Reading a nanobody's grip on a helical plant protein

One histidine stands out on this target's surface: it sits in a helix, with a glycine right after it, and all three binding loops of the starting nanobody reach it. The target is a bifunctional inhibitor/plant lipid transfer protein/seed storage helical domain-containing protein from Saliceae.

Target sequence: MARIVGFLILAISAQAMAKFDVDPHQCQVIFDNFPYCMDFLIGSNDWPSSQCCQRVYDFNALAEHGMGPRAICECIEIIIRTIPMKLRADRISDLPVRCNTHLSFPISEYMDCSSIN

Starting binder: QVQLQESGGGLVQAGGSLRLSCAASGHTSDIYEMGWFRQAPGKEREFVGAILWRLGEASYADSVKDRFTISRDNAKNTVYLEMNNLKPEDTAVYYCAAAVRHVKSISVPEEYDYWGQGTQVTVSS

The two are predicted to dock like this:
Amino acid sequence: MARIVGFLILAISAQAMAKFDVDPHQCQVIFDNFPYCMDFLIGSNDWPSSQCCQRVYDFNALAEHGMGPRAICECIEIIIRTIPMKLRADRISDLPVRCNTHLSFPISEYMDCSSIN
Amino acid sequence: QVQLQESGGGLVQAGGSLRLSCAASGHTSDIYEMGWFRQAPGKEREFVGAILWRLGEASYADSVKDRFTISRDNAKNTVYLEMNNLKPEDTAVYYCAAAVRHVKSISVPEEYDYWGQGTQVTVSS
């Protein structure tokens, strides 16, 4: 499930990627791992899985001392623009609470990464 | 509990290459991050680089960033430090370390919960 999304996004044309500063190969780690949280974020499951919560911790670390928050934001925006499902704002707010953590990376119902450094 | 064992150290001439291994055993699913540190005689332990356990994404100290590579083999629970274009100032005991919690600063040794015993790297001129 999660890896099919990653492969489909990487097959997107160079024209679609021109909007973004991020190297699409940098997004592979996000494409492979963000979908573990999709069932919760779209409302299909009431609680994030343990694998989802582990990835939230990993993405926090990646934002803080790896790729940085803008690159992660652009990768998530690509996912959201490709998948015909909508993230719920209430689930985005609940995610850090339910995983007993915080968010160091941007995520919102409607992503606009142009203002993030 | 996590146990770490470094290997692969030795004597190498300047300009040469060496690959260190850090084998992890025990509760390895608890690991969030693995770090490499080094300590030369009479100096404090210096950060070399770190890798996210699950994601395999690595970060490096500026002094080694173009010469050293950290990688991970999931099947073997092992991380590697590949050192190229070695210089005499790279001479040190190299330690791997594991954090089983979120790491706020990857360059701070106190953020890491488990340590190996170290392996000596000596670079002759």
């Amino acid at each position: 499930m999660a890896r099919i999304v990653g492969f489909l996004i990487l097959a997107i044309s160079a024209q679609a990627m021109a909007k973004f500063d991020v190297d699409p190969h940098q997004c592979q780690v996000i494409f492979d791992n963000f979908p573990y949280c999709m069932d919760f974020l779209i409302g299909s499951n009431d609680w994030p899985s343990s694998q989802c919560c582990q990835r939230v911790y990993d993405f926090n670390a990646l934002a803080e001392h790896g790729m940085g928050p803008r690159a992660i934001c652009e990768c998530i925006e690509i996912i959201i623009r490709t998948i015909p499902m909508k993230l719920r704002a209430d689930r985005i707010s609940d995610l850090p609470v339910r995983c007993n953590t915080h968010l160091s990376f941007p995520i919102s119902e409607y992503m606009d990464c142009s203002s993030i450094n | 509990q996590v146990q770490l064992q470094e290997s692969g150290g030795g004597l190498v001439q300047a300009g040469g290459s060496l690959r260190l291994s850090c084998a992890a055993s025990g509760h390895t699913s608890d690991i969030y991050e693995m770090g490499w540190f080094r300590q030369a005689p009479g100096k404090e332990r210096e950060f070399v680089g770190a890798i996210l356990w699950r994601l395999g994404e690595a970060s490096y100290a500026d002094s080694v960033k173009d010469r050293f590579t950290i990688s991970r083999d999931n099947a073997k629970n092992t991380v590697y430090l590949e050192m190229n274009n070695l210089k005499p100032e790279d001479t040190a005991v190299y330690y791997c370390a594991a954090a089983v919690r979120h790491v706020k600063s990857i360059s701070v040794p106190e953020e890491y919960d488990y340590w190996g015993q170290g392996t000596q790297v000596t670079v002759s001129s």

Residues are counted straight along each chain, not by an antibody scheme. The histidine is the target's H65. In the binder's first loop, E33 hydrogen-bonds to it and Y32 packs against the target's Y57. In the second loop, S59 hydrogen-bonds to H65's backbone, L52 and E57 lie on L62, L55 fills a patch made by V29, N33, D58 and F59, and R54 forms a salt bridge with D58. In the third, I106 rests on H65 while H102 hydrogen-bonds to E64.

All of this is computed, not measured: a model predicts each interface and scores it, and the scores decide which binding changes are reported here. Each trial mutates the working design, which is replaced only when a variant is predicted to bind better.

What happens to binding of the target when the binder carries R54→S and I106→F? Binding probably deteriorates, and by a large margin, so the working design stays. R54 held D58 through opposite charges, despite lying near the target's positively charged R55. Serine has no charge to offer D58, which may be part of the loss. The model can't place either new side chain with confidence, and the two mutations can't be separated.

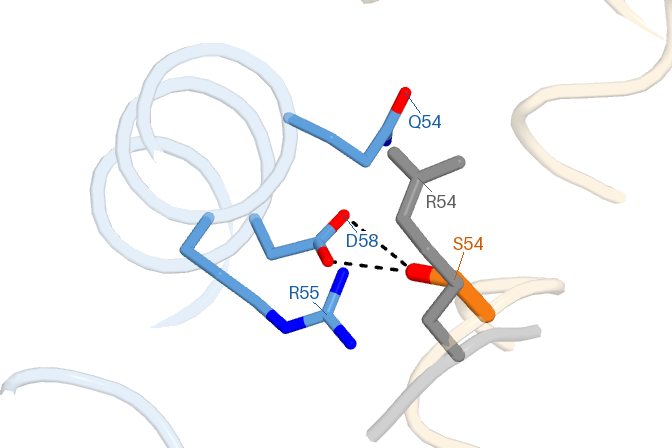
Close-up of R54→S near the target's Q54, R55 and D58, with the old side chain gray, the new one orange and the target's residues blue. The close-ups each come from a single predicted structure, whose polar contacts are dashed; the discussion ignores those that don't recur across predictions.

Help me check the next one: is the version with L52→M and R54→T a better binder than the working design? No, it is predicted to be a much poorer one, and it is set aside. L52 rested on L62, and methionine is also greasy, so that swap looks mild on paper. Threonine, like serine, lacks the charge that paired with D58, a plausible reason for the drop. The new contacts are too uncertain to read.

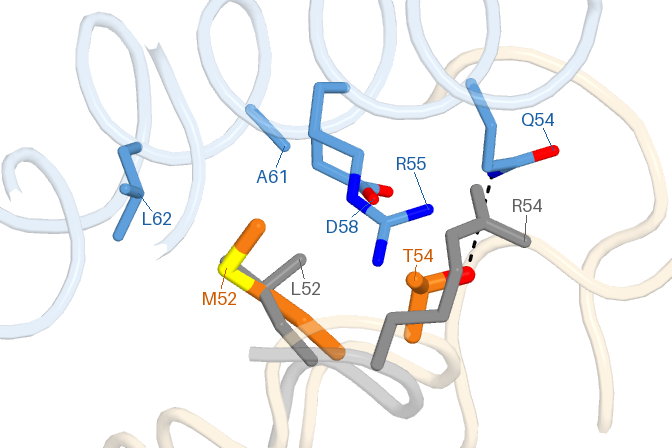
Close-up of R54→T and L52→M, with the target's Q54, R55, D58, A61 and L62.

Which better describes the variant with L55→F and H102→F: a stronger binder than the working design, or a weaker one? A weaker one, by a wide predicted margin, so nothing carries forward. L55 sat among V29, N33, D58 and F59, while H102 packed on N60 and hydrogen-bonded to E64. Phenylalanine is larger than leucine and, unlike histidine, has no side-chain hydrogen bond to give, so either change could hurt. Neither has a dependable modelled position.

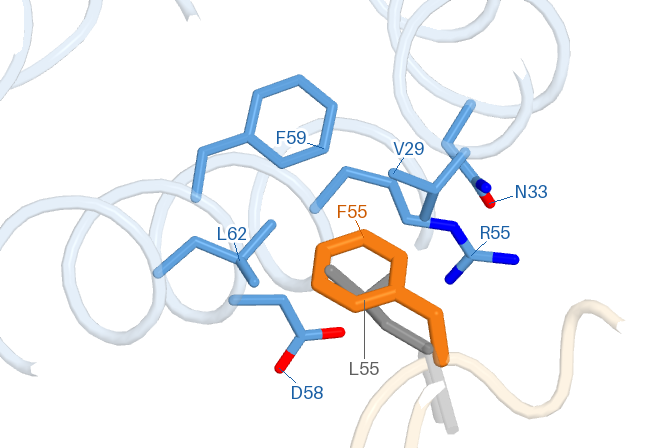
Close-up of L55→F, with the target's V29, N33, D58, F59 and L62 among the residues drawn.

Should E33→Y together with S59→T be avoided? Yes, binding is predicted to drop sharply, and the working design is kept. Both original residues hydrogen-bonded to H65, S59 through that residue's backbone. Now Y33 packs on A61 and H65 instead, and T59 only grazes H65 and G66. Tyrosine's extra bulk at 33 may be unwelcome, but the pair leaves that open.

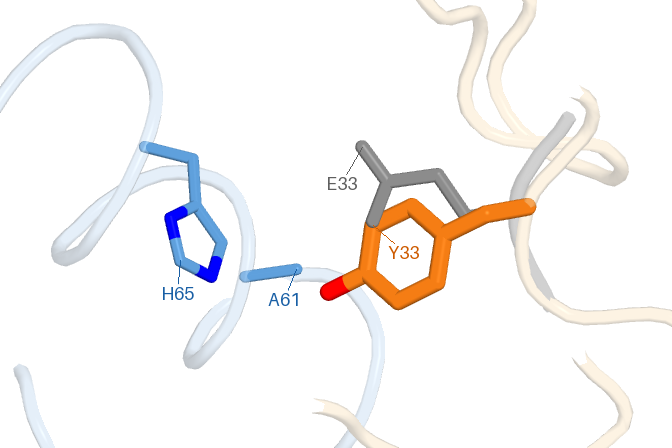
Close-up of E33→Y beside the target's A61 and H65.

What does binding do when the binder carries R54→H and I106→F? It probably deteriorates, again by a lot, and the working design is unchanged. Histidine is polar but mostly uncharged at neutral pH, so it is likely a weak substitute for arginine opposite D58. I106 had packed on H65, and the model gives no reliable view of what F106 does there. The blame can't be divided between them.

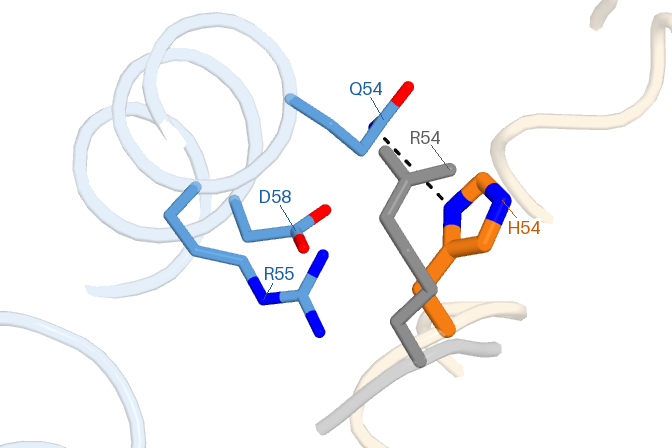
Close-up of R54→H, with the target's Q54, R55 and D58.

Suppose a colleague asks whether the version with L55→R and I106→T is a better binder than the working design. What would you answer? No, it is predicted to be far poorer, and it goes no further. Position 55 faces the greasy V29 and F59, with the target's own R55 nearby, so a positive charge there is probably a poor match. Threonine is also more polar than the isoleucine that packed on H65. No trustworthy contacts are modelled for either.

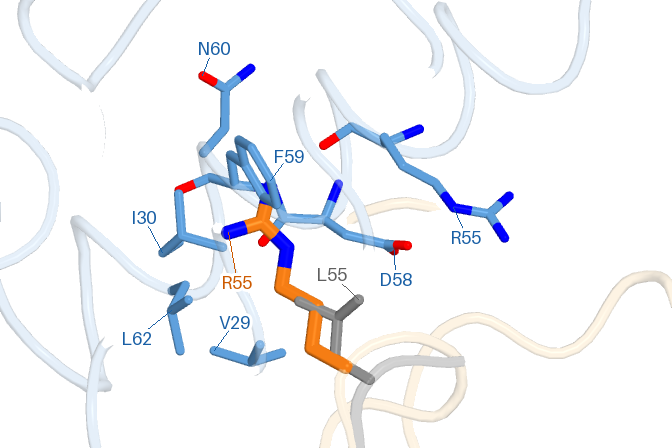
Close-up of L55→R, the variant laid onto the earlier design's pose, with the target's V29, R55, D58, F59 and L62 among the residues drawn.

Is the variant with Y32→W and I106→L a stronger binder than the working design, or a weaker one? Weaker, and by a large predicted margin, so the working design stands. Y32 packed on the target's Y57 and I106 on H65. Tryptophan is aromatic too, and leucine is as greasy as isoleucine, so lost character doesn't explain the result. With no settled placement for either residue, the contacts don't either.

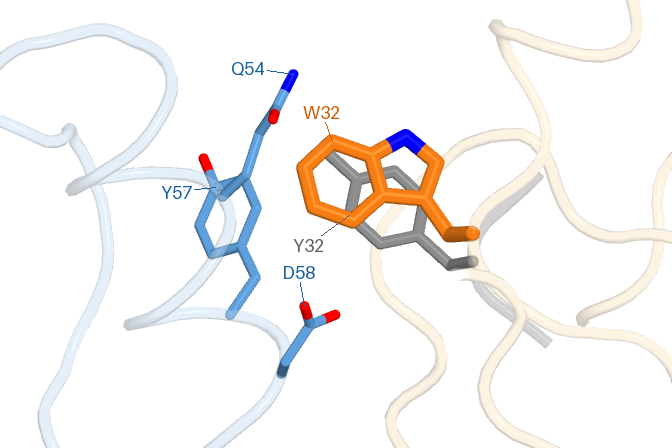
Close-up of Y32→W, with the target's Q54, Y57 and D58.

Should R54→F and L55→F be avoided as a pair? Yes, binding is predicted to fall steeply, and neither is kept. Phenylalanine at 54 removes the positive charge that faced D58, which probably costs something. At 55 it puts a larger ring where leucine touched V29, N33, D58 and F59. The model doesn't settle on a position for either ring, and the trial can't weigh one against the other.

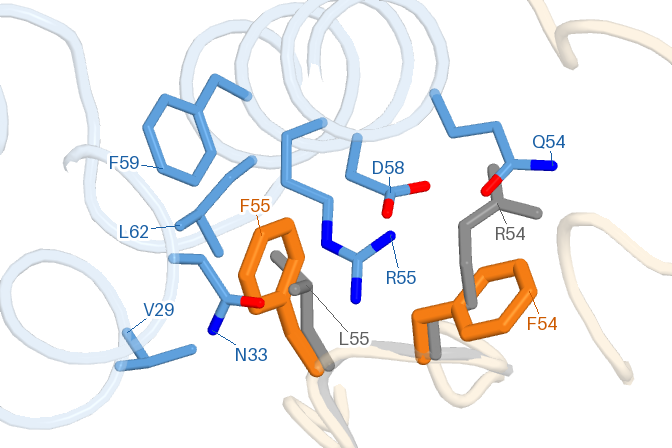
Close-up of L55→F and R54→F, the variant laid onto the earlier design's pose, with the target's V29, N33, Q54, D58 and F59 among the residues drawn.

What happens to binding when the binder carries L55→I and I106→V? It probably deteriorates, clearly though less drastically than in the trials so far, and the working design remains. I55 keeps V29 and D58 and touches L62, but loses N33 and F59. V106 still packs on H65, while S59 loses its hydrogen bond to H65's backbone. Isoleucine is as greasy as leucine but branches differently, so shape may matter at 55.

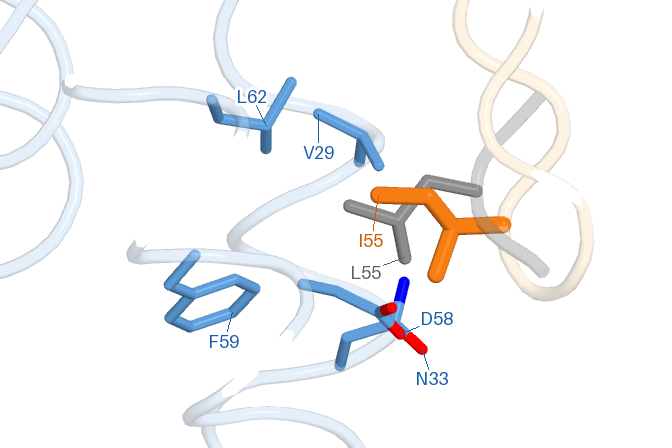
Close-up of L55→I, with the target's V29, N33, D58, F59 and L62.

Here is another to check: is the version with E33→D and E57→V a better binder than the working design? Yes, it is predicted to be better, and both mutations carry forward. D33 has no steady contact with the target, so E33's hydrogen bond to H65 seems dispensable here. V57 still packs on L62, though no longer on V29, and a greasy side chain probably suits that leucine better than a charged one. Nearby, H102 shifts from N60 to D58, packing on it and hydrogen-bonding to it.

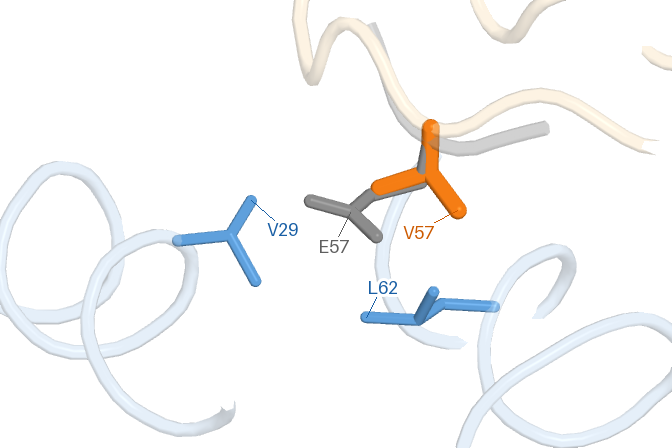
Close-up of E57→V, with the target's V29 and L62.

Which describes the variant with V57→Y and S59→Y: a stronger binder than the working design, or a weaker one? A stronger one, by prediction, and it becomes the new working design. V57 touched only L62; the binder's Y57 reaches L62, G66 and M67. S59 had been grazing H65, whereas Y59 packs on both H65 and G66. Larger aromatic side chains probably cover more of this surface. R54 also gains a hydrogen bond to the backbone of the target's Q54, and V103's backbone gains one to H65.

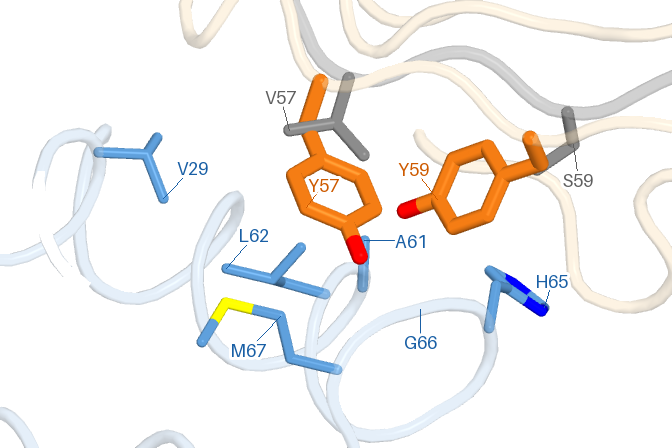
Close-up of V57→Y and S59→Y, with the target's L62, H65, G66 and M67 among the residues drawn.

Should H102→F and K104→I be avoided? Yes, binding is predicted to drop severely, and the working design is kept. H102 now packs on the target's Y57, D58 and A61 and hydrogen-bonds to D58, a bond phenylalanine's side chain cannot make. That may explain part of the loss. K104 merely brushed H65. Neither replacement is placed with any certainty.

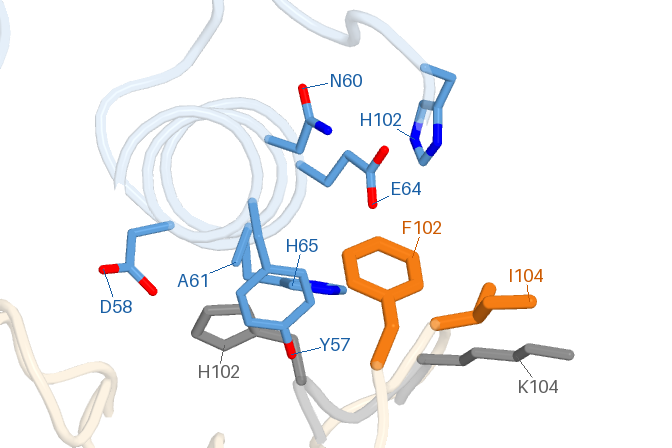
Close-up of H102→F and K104→I, with the target's Y57, D58, A61, E64 and H65 among the residues drawn.

What happens to binding when the binder carries Y59→S and I106→V? It probably stays level, so the working design is left as it is. That is surprising: S59 and V106 both lose steady contact with the target, and L52 stops packing on A61. The contacts don't explain why so little changes. At least in this pairing, the large ring at 59 doesn't look essential.

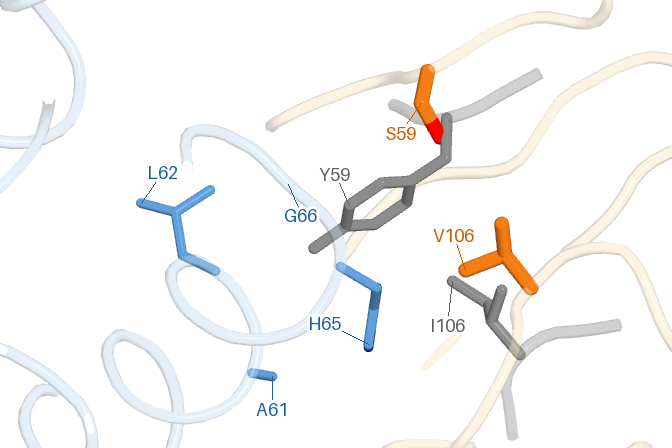
Close-up of Y59→S and I106→V, with the target's A61, L62, H65 and G66.

Would you tell a colleague that the version with Y32→F and L52→Y is a better binder than the working design? No, it is predicted to be a poorer one, and it is dropped. F32 still packs on the target's Y57, and Y52 still packs on A61 and L62. The losses lie elsewhere: the binder's Y57 leaves G66, V103's backbone loses its hydrogen bond to H65, and I106 no longer packs on H65. The bulkier side chain at 52 may disturb its neighbors.

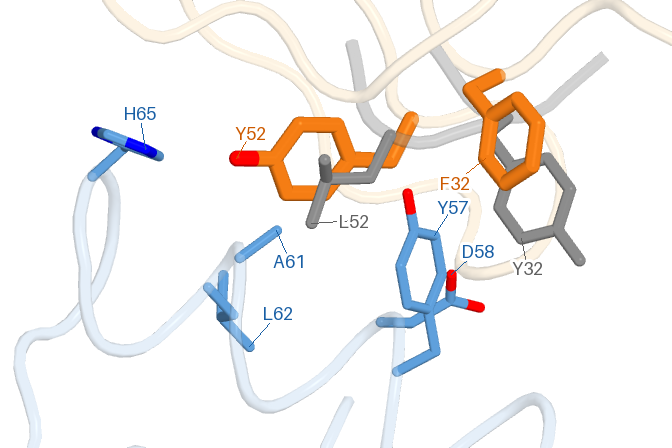
Close-up of L52→Y and Y32→F, with the target's Y57, A61, L62 and H65 among the residues drawn.

Is the variant with Y32→K and Y57→H stronger than the working design, or weaker? Weaker, by a large predicted margin, so both tyrosines stay. K32 makes no lasting contact where Y32 packed on the target's Y57. H57 keeps L62 but gives up G66 and M67. Both replacements trade a large aromatic ring for something more polar, which probably suits these surfaces less.

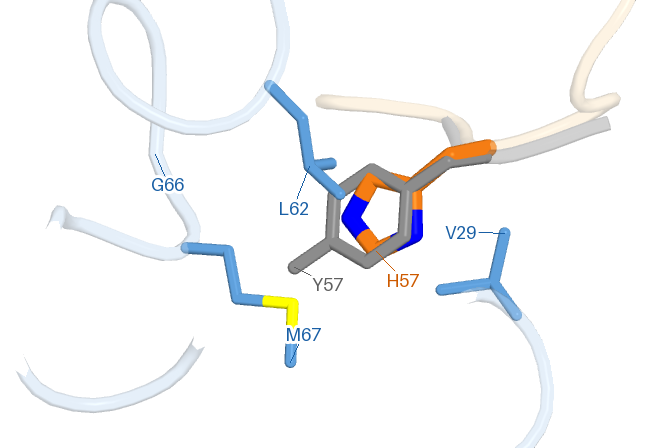
Close-up of Y57→H, with the target's V29, L62, G66 and M67.

Should L52→I and Y59→L be avoided? No, together they are predicted to improve binding, and both carry forward. I52 holds the same two partners as L52, A61 and L62. L59 packs on H65 but not G66, so a compact greasy side chain appears to be enough there. Around them, the binder's Y57 now also reaches V29, and H102's backbone hydrogen-bonds to the target's Y57. Which mutation helps more is unknown.

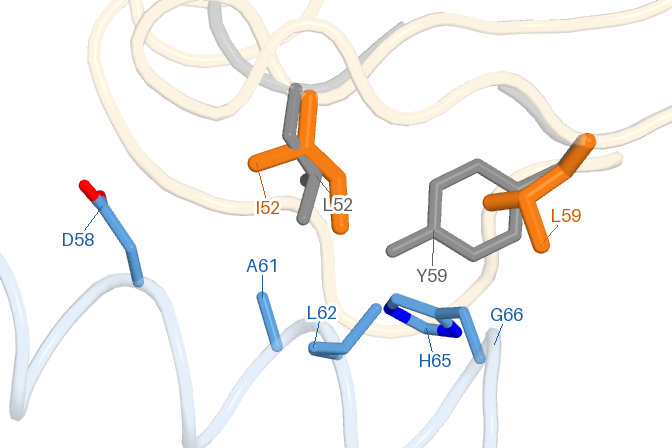
Close-up of L52→I and Y59→L, with the target's A61, L62, H65 and G66 among the residues drawn.

What happens to binding when the binder carries R101→Y and K104→P? It probably deteriorates badly, and the working design doesn't change. R101 only brushed the target's Y57, and K104 only brushed E64 and H65. Y101 loses its touch, P104 keeps a slight one with E64, and H102's backbone loses its hydrogen bond to the target's Y57. Both mutations remove a positive charge, which may matter near the negative E64, but such faint contacts explain little of so large a drop.

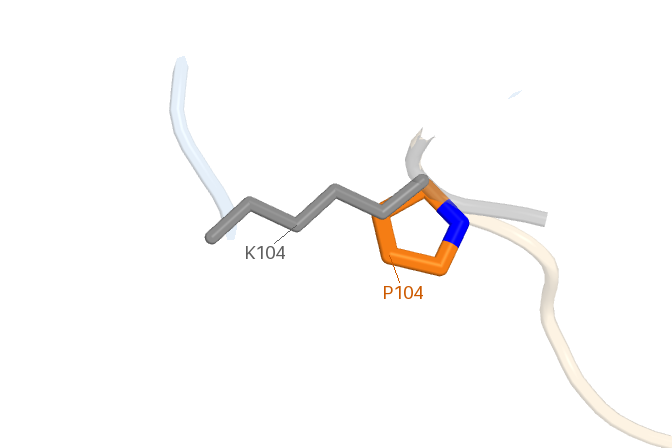
Close-up of K104→P, with the old binder laid onto the new pose and no target residue close enough to be drawn.

The best design is therefore the one carrying E33→D, L52→I, E57→Y and S59→L, predicted to bind far better than the starting binder.

Final binder: QVQLQESGGGLVQAGGSLRLSCAASGHTSDIYDMGWFRQAPGKEREFVGAIIWRLGYALYADSVKDRFTISRDNAKNTVYLEMNNLKPEDTAVYYCAAAVRHVKSISVPEEYDYWGQGTQVTVSS

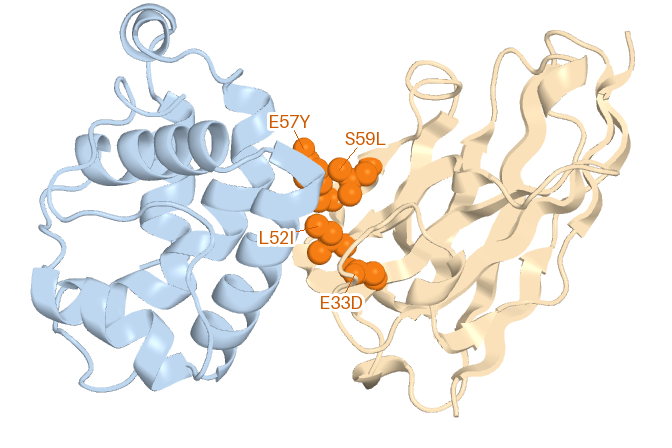
The whole final complex, with the target pale blue, the binder pale orange and the side chains that differ from the start as orange spheres.

What does this target want from a binder? The predictions favor a greasy second loop framed by a few polar anchors. Position 57 gives the clearest trend: valine in place of glutamate, then tyrosine in place of valine, each came with a gain, and histidine with a large loss. A broad aromatic side chain there covers V29, L62, G66 and M67. Position 55 favors leucine, since phenylalanine, arginine and isoleucine all came with losses. Position 52 favors a compact greasy residue such as isoleucine against A61 and L62, and leucine at 59 does well against H65.

Among the anchors, keep arginine at 54, opposite D58: serine, threonine, histidine and phenylalanine all came with large losses. Keep histidine at 102, where phenylalanine did badly twice, and tyrosine at 32, facing the target's Y57. Position 33 needs no direct contact; aspartate is accepted there. At 106, valine was tolerated in one pairing, but phenylalanine, threonine and leucine all appeared in much weaker variants. Leave R101 and K104 alone, though the reason is unclear. Because every trial changed two residues at once, each of these lessons is a lean rather than a proof.